# A nanobody at the pocket of a worm cyclophilin

The surface this nanobody covers is a hydrophobic pocket ringed by charged and polar loops, with a helical tyrosine to one side. It belongs to the cyclophilin-type domain of peptidyl-prolyl cis-trans isomerase 4 from Caenorhabditis elegans. All structures and binding effects here are computed estimates that await experimental testing.

Target sequence: KNAFVRLVTNFGPLNLELFAPKVPKACENFITHCSNGYYNNTKFHRLIKNFMLQGGDPTGTGHGGESIWDKPFSDEFISGFSHDARGVLSMANKGSNTNGSQFFITFRPCKYLDRKHTIFGRLVGGQDTLTTIEKLETEEGTDVPMVSVVIMRAEV

Starting nanobody: QVQLQESGGGLVQAGGSLRLSCTTSGFTFSDYAMSWFRQAPGEEREFVGAISLNGDFTDYADSVKGRFTISRDNAKNTFYLQMNSLKTEDTAVYYCAKSDDALISRRTDYYDYWGQGTQVTVSS

The two are predicted to dock like this:
Amino acid sequence: KNAFVRLVTNFGPLNLELFAPKVPKACENFITHCSNGYYNNTKFHRLIKNFMLQGGDPTGTGHGGESIWDKPFSDEFISGFSHDARGVLSMANKGSNTNGSQFFITFRPCKYLDRKHTIFGRLVGGQDTLTTIEKLETEEGTDVPMVSVVIMRAEV
Amino acid sequence: QVQLQESGGGLVQAGGSLRLSCTTSGFTFSDYAMSWFRQAPGEEREFVGAISLNGDFTDYADSVKGRFTISRDNAKNTFYLQMNSLKTEDTAVYYCAKSDDALISRRTDYYDYWGQGTQVTVSS
């Protein structure tokens, strides 16, 4: 049975459906981090208009975050899953089988990411929140939102 | 081993055009986003533009938007910067950079390999 998580941000909720039966490792990692407060007070540190919104790094630097197992874990590429819409929830990484804690939500179809990033869920509510965040300006020379977008808490 | 080699730099009058190339080897080029950065003397490296691994999405610094066009040819492992309507402010060493993943970024610390650079000088 799929799981549901609400990320309560300072711009409103992001309601996520997680494909737990099909993508068990990534979903367990995300759900456990949410339940343990690992993502509480973390920022979405990378915002690229017309592309995606990335977060899940407690250090806020873009280079941090660990899995619940304290080591990188394998990709889970499911036949028929595609970055073919806005609101796809997927794992960030540094190449094959390097999943940690960072994730992103697409603003548009990005099918060229298929079989390079593990899709583990989708946005099922909070499209207006996502749109408001997408319109934020970023700091010159970076992808960091000028107004911090903060996950205040995650509701499992 | 990963290698990136820029070419096509030179001296050009303001209003002119240049086309830079970045030839790559030692990695699966089509798996990574690529970016152009530039550096004027005494300045930090400045983002110019980035392109997704399939060319479907591009991002440009405001200072070059509308004048510069980035493209890639995955069959030739080559990455390009077409610079039009050049200004004296565009004078810099131009670097191509390979990202460490498939995602574009304006931040230099997301790029793990860099070319040696090619000088572009725009005279008034």
């Amino acid at each position: 049975k799929n799981a549901f998580v609400r990320l309560v941000t300072n711009f409103g909720p992001l309601n996520l459906e997680l494909f737990a039966p099909k993508v068990p490792k990534a979903c367990e990692n995300f759900i456990t981090h949410c339940s343990n407060g690992y993502y509480n007070n973390t920022k979405f540190h990378r915002l690229i208009k017309n592309f995606m919104l990335q977060g899940g790094d407690p250090t806020g630097t873009g280079h941090g975050g660990e899995s619940i197992w304290d080591k990188p874990f394998s990709d889970e590429f499911i036949s028929g899953f595609s970055h073919d819409a806005r609101g796809v929830l997927s794992m960030a990484n540094k190449g094959s089988n390097t999943n940690g804690s960072q994730f992103f939500i697409t603003f548009r179809p990005c099918k060229y990411l298929d079989r390079k990033h593990t899709i583990f869920g989708r946005l099922v509510g909070g499209q207006d929140t996502l749109t408001t965040i997408e319109k934020l300006e970023t700091e010159e020379g970076t992808d960091v939102p000028m107004v911090s977008v903060v996950i205040m808490r995650a509701e499992v | 081993q990963v290698q990136l080699q820029e070419s096509g730099g030179g001296l050009v009058q303001a209003g002119g055009s240049l086309r830079l190339s970045c030839t790559t080897s030692g990695f699966t080029f089509s798996d990574y986003a690529m970016s152009w950065f530039r550096q004027a003397p005494g300045e930090e490296r400045e983002f110019v533009g980035a392109i997704s691994l399939n060319g479907d999405f591009t991002d440009y610094a405001d200072s070059v938007k509308g004048r510069f066009t980035i493209s890639r040819d995955n069959a030739k492992n080559t990455f390009y910067l077409q610079m039009n309507s050049l200004k004296t402010e565009d004078t810099a060493v131009y670097y191509c950079a390979k990202s460490d993943d498939a995602l574009i970024s304006r931040r230099t610390d997301y790029y793990d390999y860099w070319g040696q650079g090619t000088q572009v000088t725009v005279s008034s």

Numbering runs sequentially along each chain and follows no antibody scheme. Each round mutates the running best, initially the starting nanobody, and is compared with it. Mutations carry forward only where stated.

## The flanks of the pocket

Binder S105 hydrogen-bonds to target D143, and binder D109 to target H63. What do S105R and D109Y, both in CDR3, do?

They are predicted to destabilize the complex greatly, leaving no reliable pose. The larger side chains may crowd these polar contacts, though their effects cannot be separated.

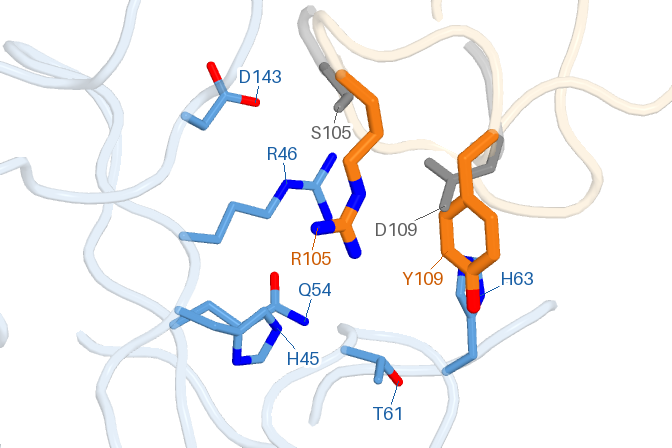
S105R and D109Y are overlaid on the earlier pose near target R46, H63 and D143, with old side chains gray, new ones orange and target residues blue. The close-ups each come from a single predicted structure, whose polar contacts are dashed; the text goes by what most predictions agree on, which may be fewer bonds.

In CDR2, S52 touches target Y112, L53 touches target Y112 and K116, and F57 rests on target I48, N50 and F51. How do S52P, L53H and F57N fare?

The variant ranks far worse and cannot be placed with confidence. Losing the phenyl ring probably removes useful packing, while proline may distort the loop.

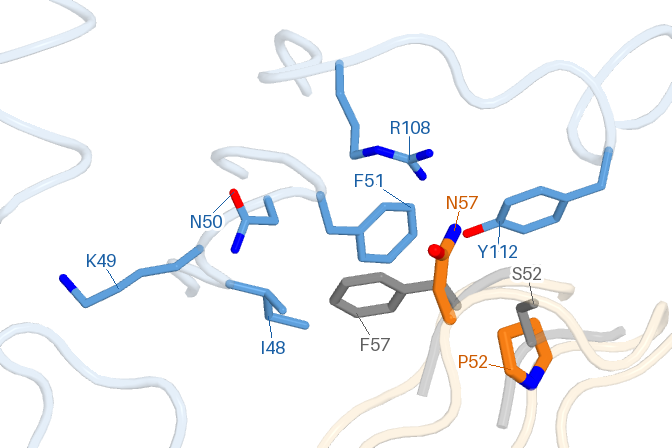
F57N and S52P are shown with target I48, N50, F51 and Y112.

Binder N54 lies against target Y112, while binder R106 contacts target T142 and D143, hydrogen-bonding to the latter through its backbone. What follows from N54D and R106H?

Predicted binding is improved, and both mutations enter the running best. Each keeps its contacts, and H106 adds a hydrogen bond to target D143, which may explain the gain. Elsewhere, binder Y110 gains a hydrogen bond to the target G62 backbone, and binder L103 loses its backbone bond to target R46.

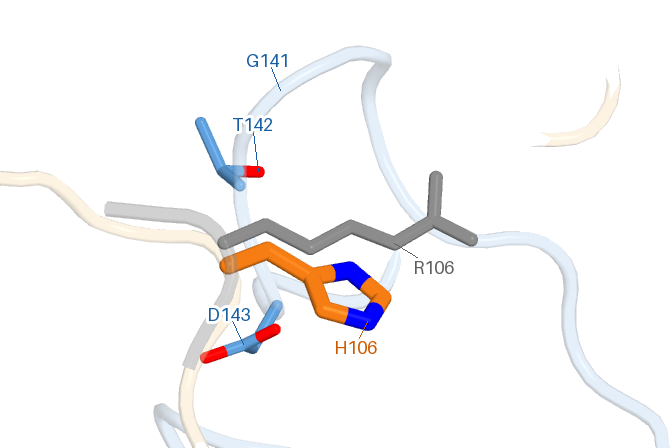
R106H is shown beside target G141, T142 and D143.

## The hydrophobic pocket and its rim

In CDR3, L103 nestles among target F51, L113 and H117. Its neighbor I104 touches target I48 and F51 and makes a backbone hydrogen bond to target R46. What happens with L103I and I104D?

By the model, this variant is far less likely to bind, and its pose is uncertain. Burying aspartate against nonpolar residues is a likely cost, although isoleucine's different branching could contribute.

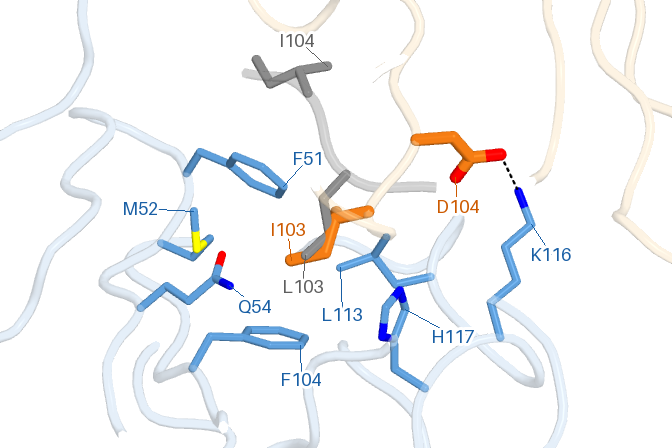
L103I and I104D appear among target F51, L113 and H117.

Binder S105 and D109 still hydrogen-bond to target D143 and H63, respectively, and binder Y110 meets target R46, G62 and H63. What is the effect of S105T, D109Y and Y110R?

Predicted binding is sharply reduced, with no dependable pose. The new arginine may be repelled by target R46, and D109Y, shared with the first round, is also suspect.

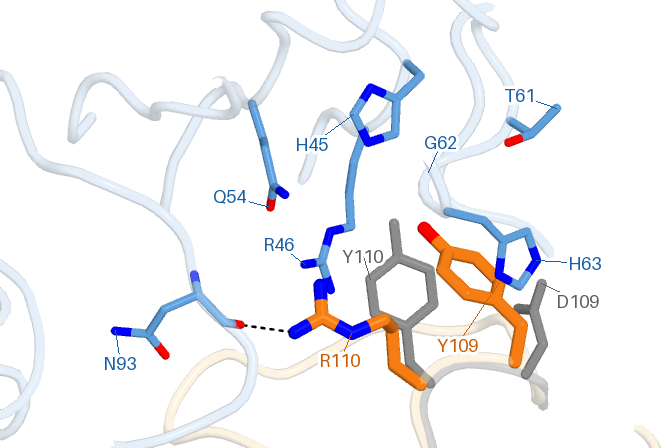
Y110R and D109Y are drawn with target R46, G62 and H63.

D31 in CDR1 forms a salt bridge with target K116, and binder H106 engages target T142 and D143. Where do D31Y and H106K leave the design?

It ranks worse. Y31 still touches target K116, but without the salt bridge. K106 reaches target G141 and keeps the backbone bond to target D143 while losing the side-chain one. Binder D59 also sits near the like-charged target D143, so poorer polar pairing is a plausible cause.

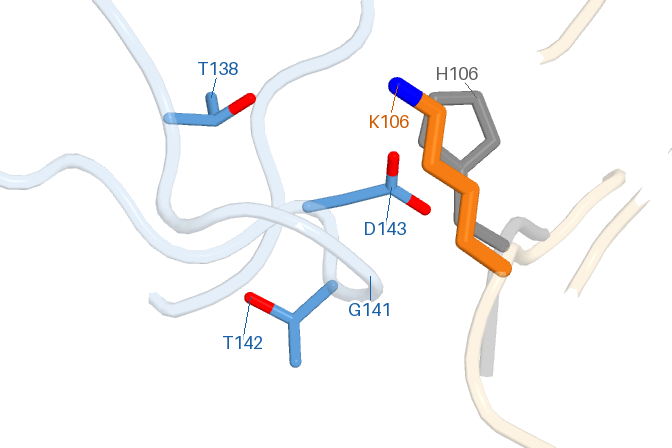
H106K appears alongside target G141, T142 and D143.

Binder L53 leans on target Y112 and K116, while binder L103 and I104 cover the patch around target F51. What do L53P, L103I and I104D do together?

They are predicted to diminish binding severely, and no trustworthy pose emerges. The two CDR3 mutations already do this as a pair, so the round says little about proline.

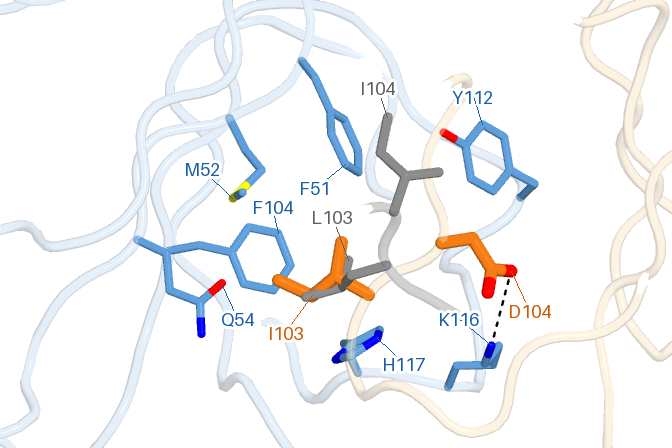
L103I and I104D are shown near target F51, F104 and H117.

Binder I104 and H106 make backbone hydrogen bonds to target R46 and D143, respectively. How does the complex respond to I104P and H106R?

The pair is predicted to destabilize it strongly, leaving the placement unresolved. Arginine at 106 is accommodated in the starting design, so suspicion falls on proline, whose ring may force the backbone out of position.

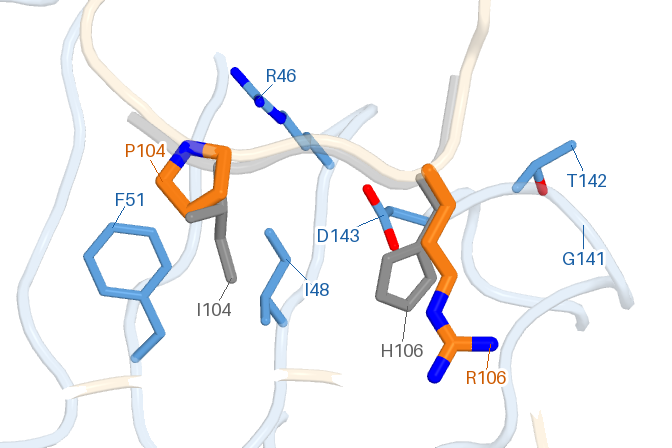
H106R and I104P are drawn with target R46, F51 and D143.

## The helical tyrosine and the surrounding loops

Binder S52 touches target Y112, binder A102 touches target K116, and binder D109 hydrogen-bonds to target H63. What comes of S52K, A102V and D109E?

The design ranks far worse and has no credible pose. Every replacement is larger, which suggests crowding, and lysine also brings positive charge toward a region holding target K116.

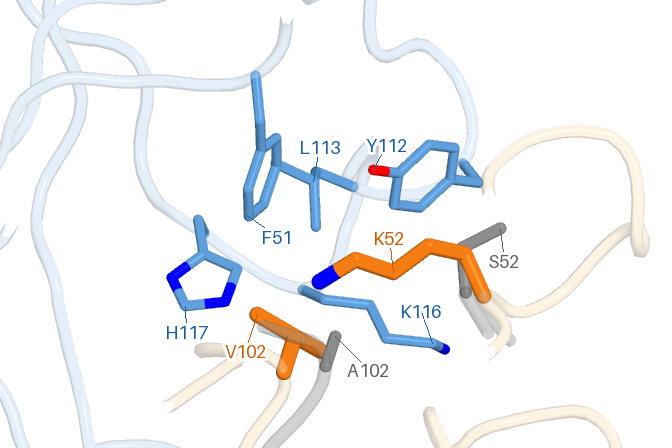
A102V and S52K are overlaid on the earlier pose near target Y112, K116 and H117.

Binder serines 52 and 105 contact target Y112 and D143, respectively. What if they are replaced through S52E and S105G?

Predicted binding is essentially unchanged, and the running best stands. E52 still lies against target Y112, while G105 loses the hydrogen bond and only grazes the target. Binder H106 and Y110 also lose hydrogen bonds, but binder D109 gains a backbone bond to target H63. Neither serine appears essential.

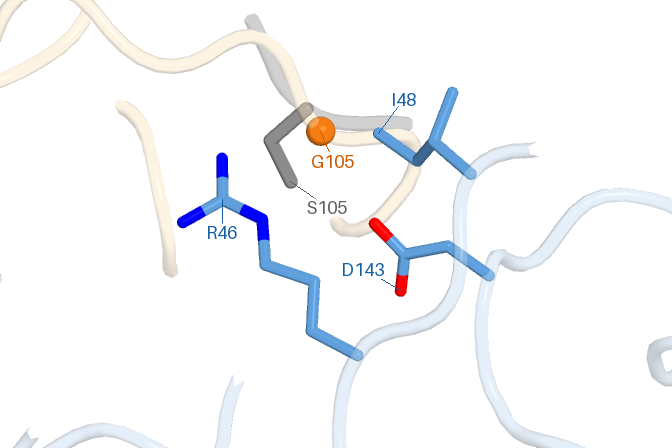
S105G is shown with target R46, I48 and D143.

Binder D54 touches target Y112, and binder Y110 lies across target R46 and H63 while bonding to the target G62 backbone. How do D54S and Y110N fare?

The model makes this variant less likely to bind. Both new side chains merely brush the target. Lost packing probably outweighs new contacts elsewhere, including those of binder R107 with target D143 and V144.

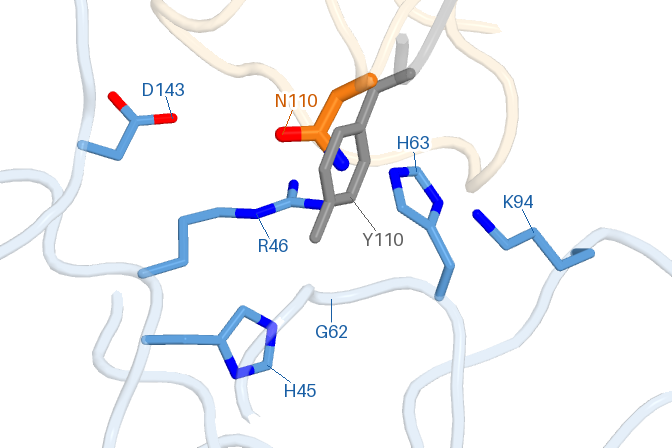
Y110N appears near target R46, G62 and H63.

With binder S52 against target Y112, and binder I104 against target I48 and F51, what do S52L and I104D bring?

Predicted binding is greatly reduced, and the contacts cannot be read reliably. Every variant containing I104D behaves this way, which suggests that the patch rejects negative charge, although the mutation is never tested alone.

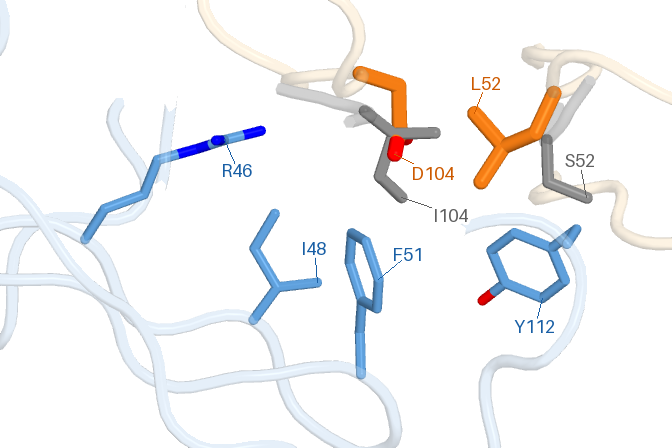
I104D and S52L are drawn with target I48, F51 and Y112.

Binder D31 pairs with target K116, binder L53 meets target Y112 and K116, and binder L103 occupies the pocket. What results from D31Q, L53W and L103N?

The set is predicted to diminish binding steeply, with no convincing pose. A polar amide in the pocket, a lost charge pair and tryptophan's bulk could each contribute.

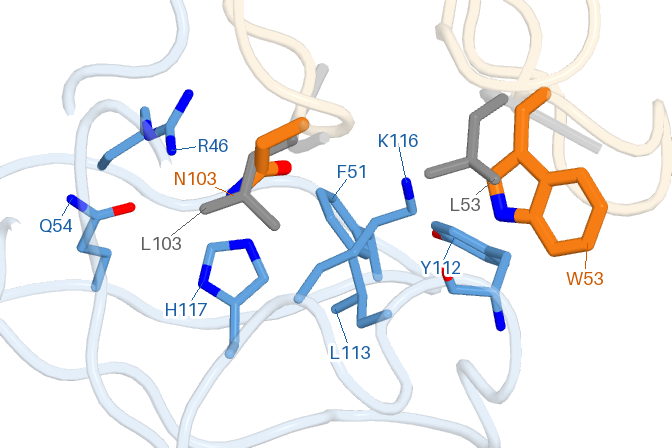
L103N and L53W are shown among target F51, Y112, L113 and H117.

## Along the CDR3 contact surface

Binder A102 touches target K116, binder H106 engages target T142 and D143, and binder Y110 meets target R46, G62 and H63. What do A102S, H106Q and Y110F do?

They are predicted to boost binding, and all join the running best. S102 hydrogen-bonds to target H117. Q106 bonds to the target G141 backbone and keeps its own backbone bond to target D143. F110 retains the ring contacts without the hydroxyl's bond, and binder S105 loses its bond to target D143. The new hydrogen bonds may outweigh these losses, but no single mutation can be credited.

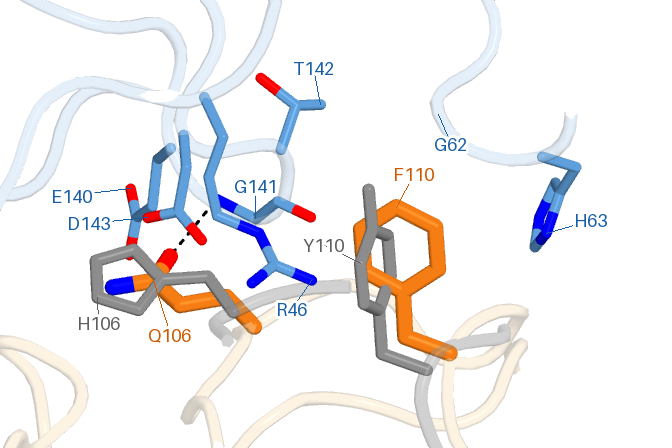
H106Q and Y110F appear with target R46, H63, G141 and D143.

Binder D101 only skims target N93 and K94, while binder I104 rests on target I48 and F51. What is the effect of D101G and I104V?

The pair is predicted to stabilize the complex and is carried forward. G101 has no persistent target contact. V104 touches target F51 and makes a backbone hydrogen bond to target R46, and the binder's framework D62 gains one to target E140. A smaller side chain and a flexible glycine may let the loop settle better, though the contacts alone do not establish this.

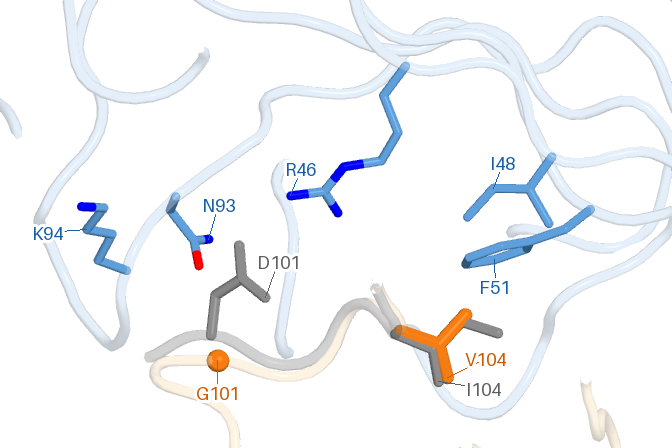
I104V and D101G are shown with target R46, F51, N93 and K94.

## The interface as a whole

The overall best design carries N54D, D101G, A102S, I104V, R106Q and Y110F. It ranks far better than the start, and its predicted interface is moderately confident.

Final nanobody: QVQLQESGGGLVQAGGSLRLSCTTSGFTFSDYAMSWFRQAPGEEREFVGAISLDGDFTDYADSVKGRFTISRDNAKNTFYLQMNSLKTEDTAVYYCAKSDGSLVSQRTDFYDYWGQGTQVTVSS

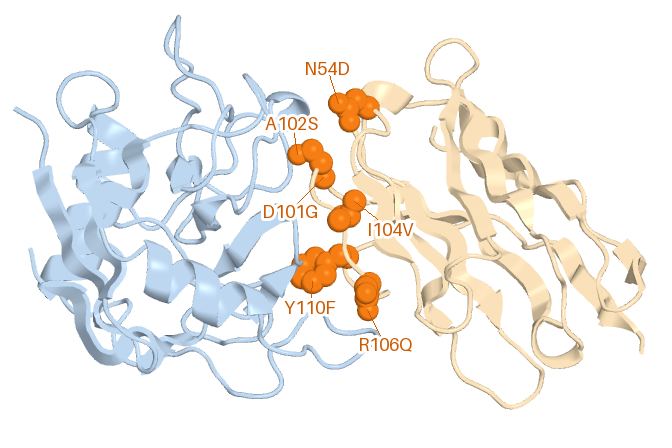
The whole complex shows the target in pale blue and the binder in pale orange, with side chains that differ from the start as orange spheres.

The predictions favor a nonpolar center around target F51, with leucine at binder position 103, a compact aliphatic residue such as valine at 104, and phenylalanine at 57. Beside it, they favor binder L53 against target Y112 and an aromatic ring at binder position 110 against target H63.

At the rim, the favored design uses polar partners. Binder D31 and D100 pair with target K116 and K94, while binder S102, Q106 and D109 hydrogen-bond to target H117, G141 and H63, respectively. Binder positions 52 and 105 tolerate some change.

The predictions disfavor aspartate or proline at binder position 104, polar replacements for binder F57, L103 or the ring at 110, and larger residues at 109. Because every round combines mutations, these preferences remain inferences.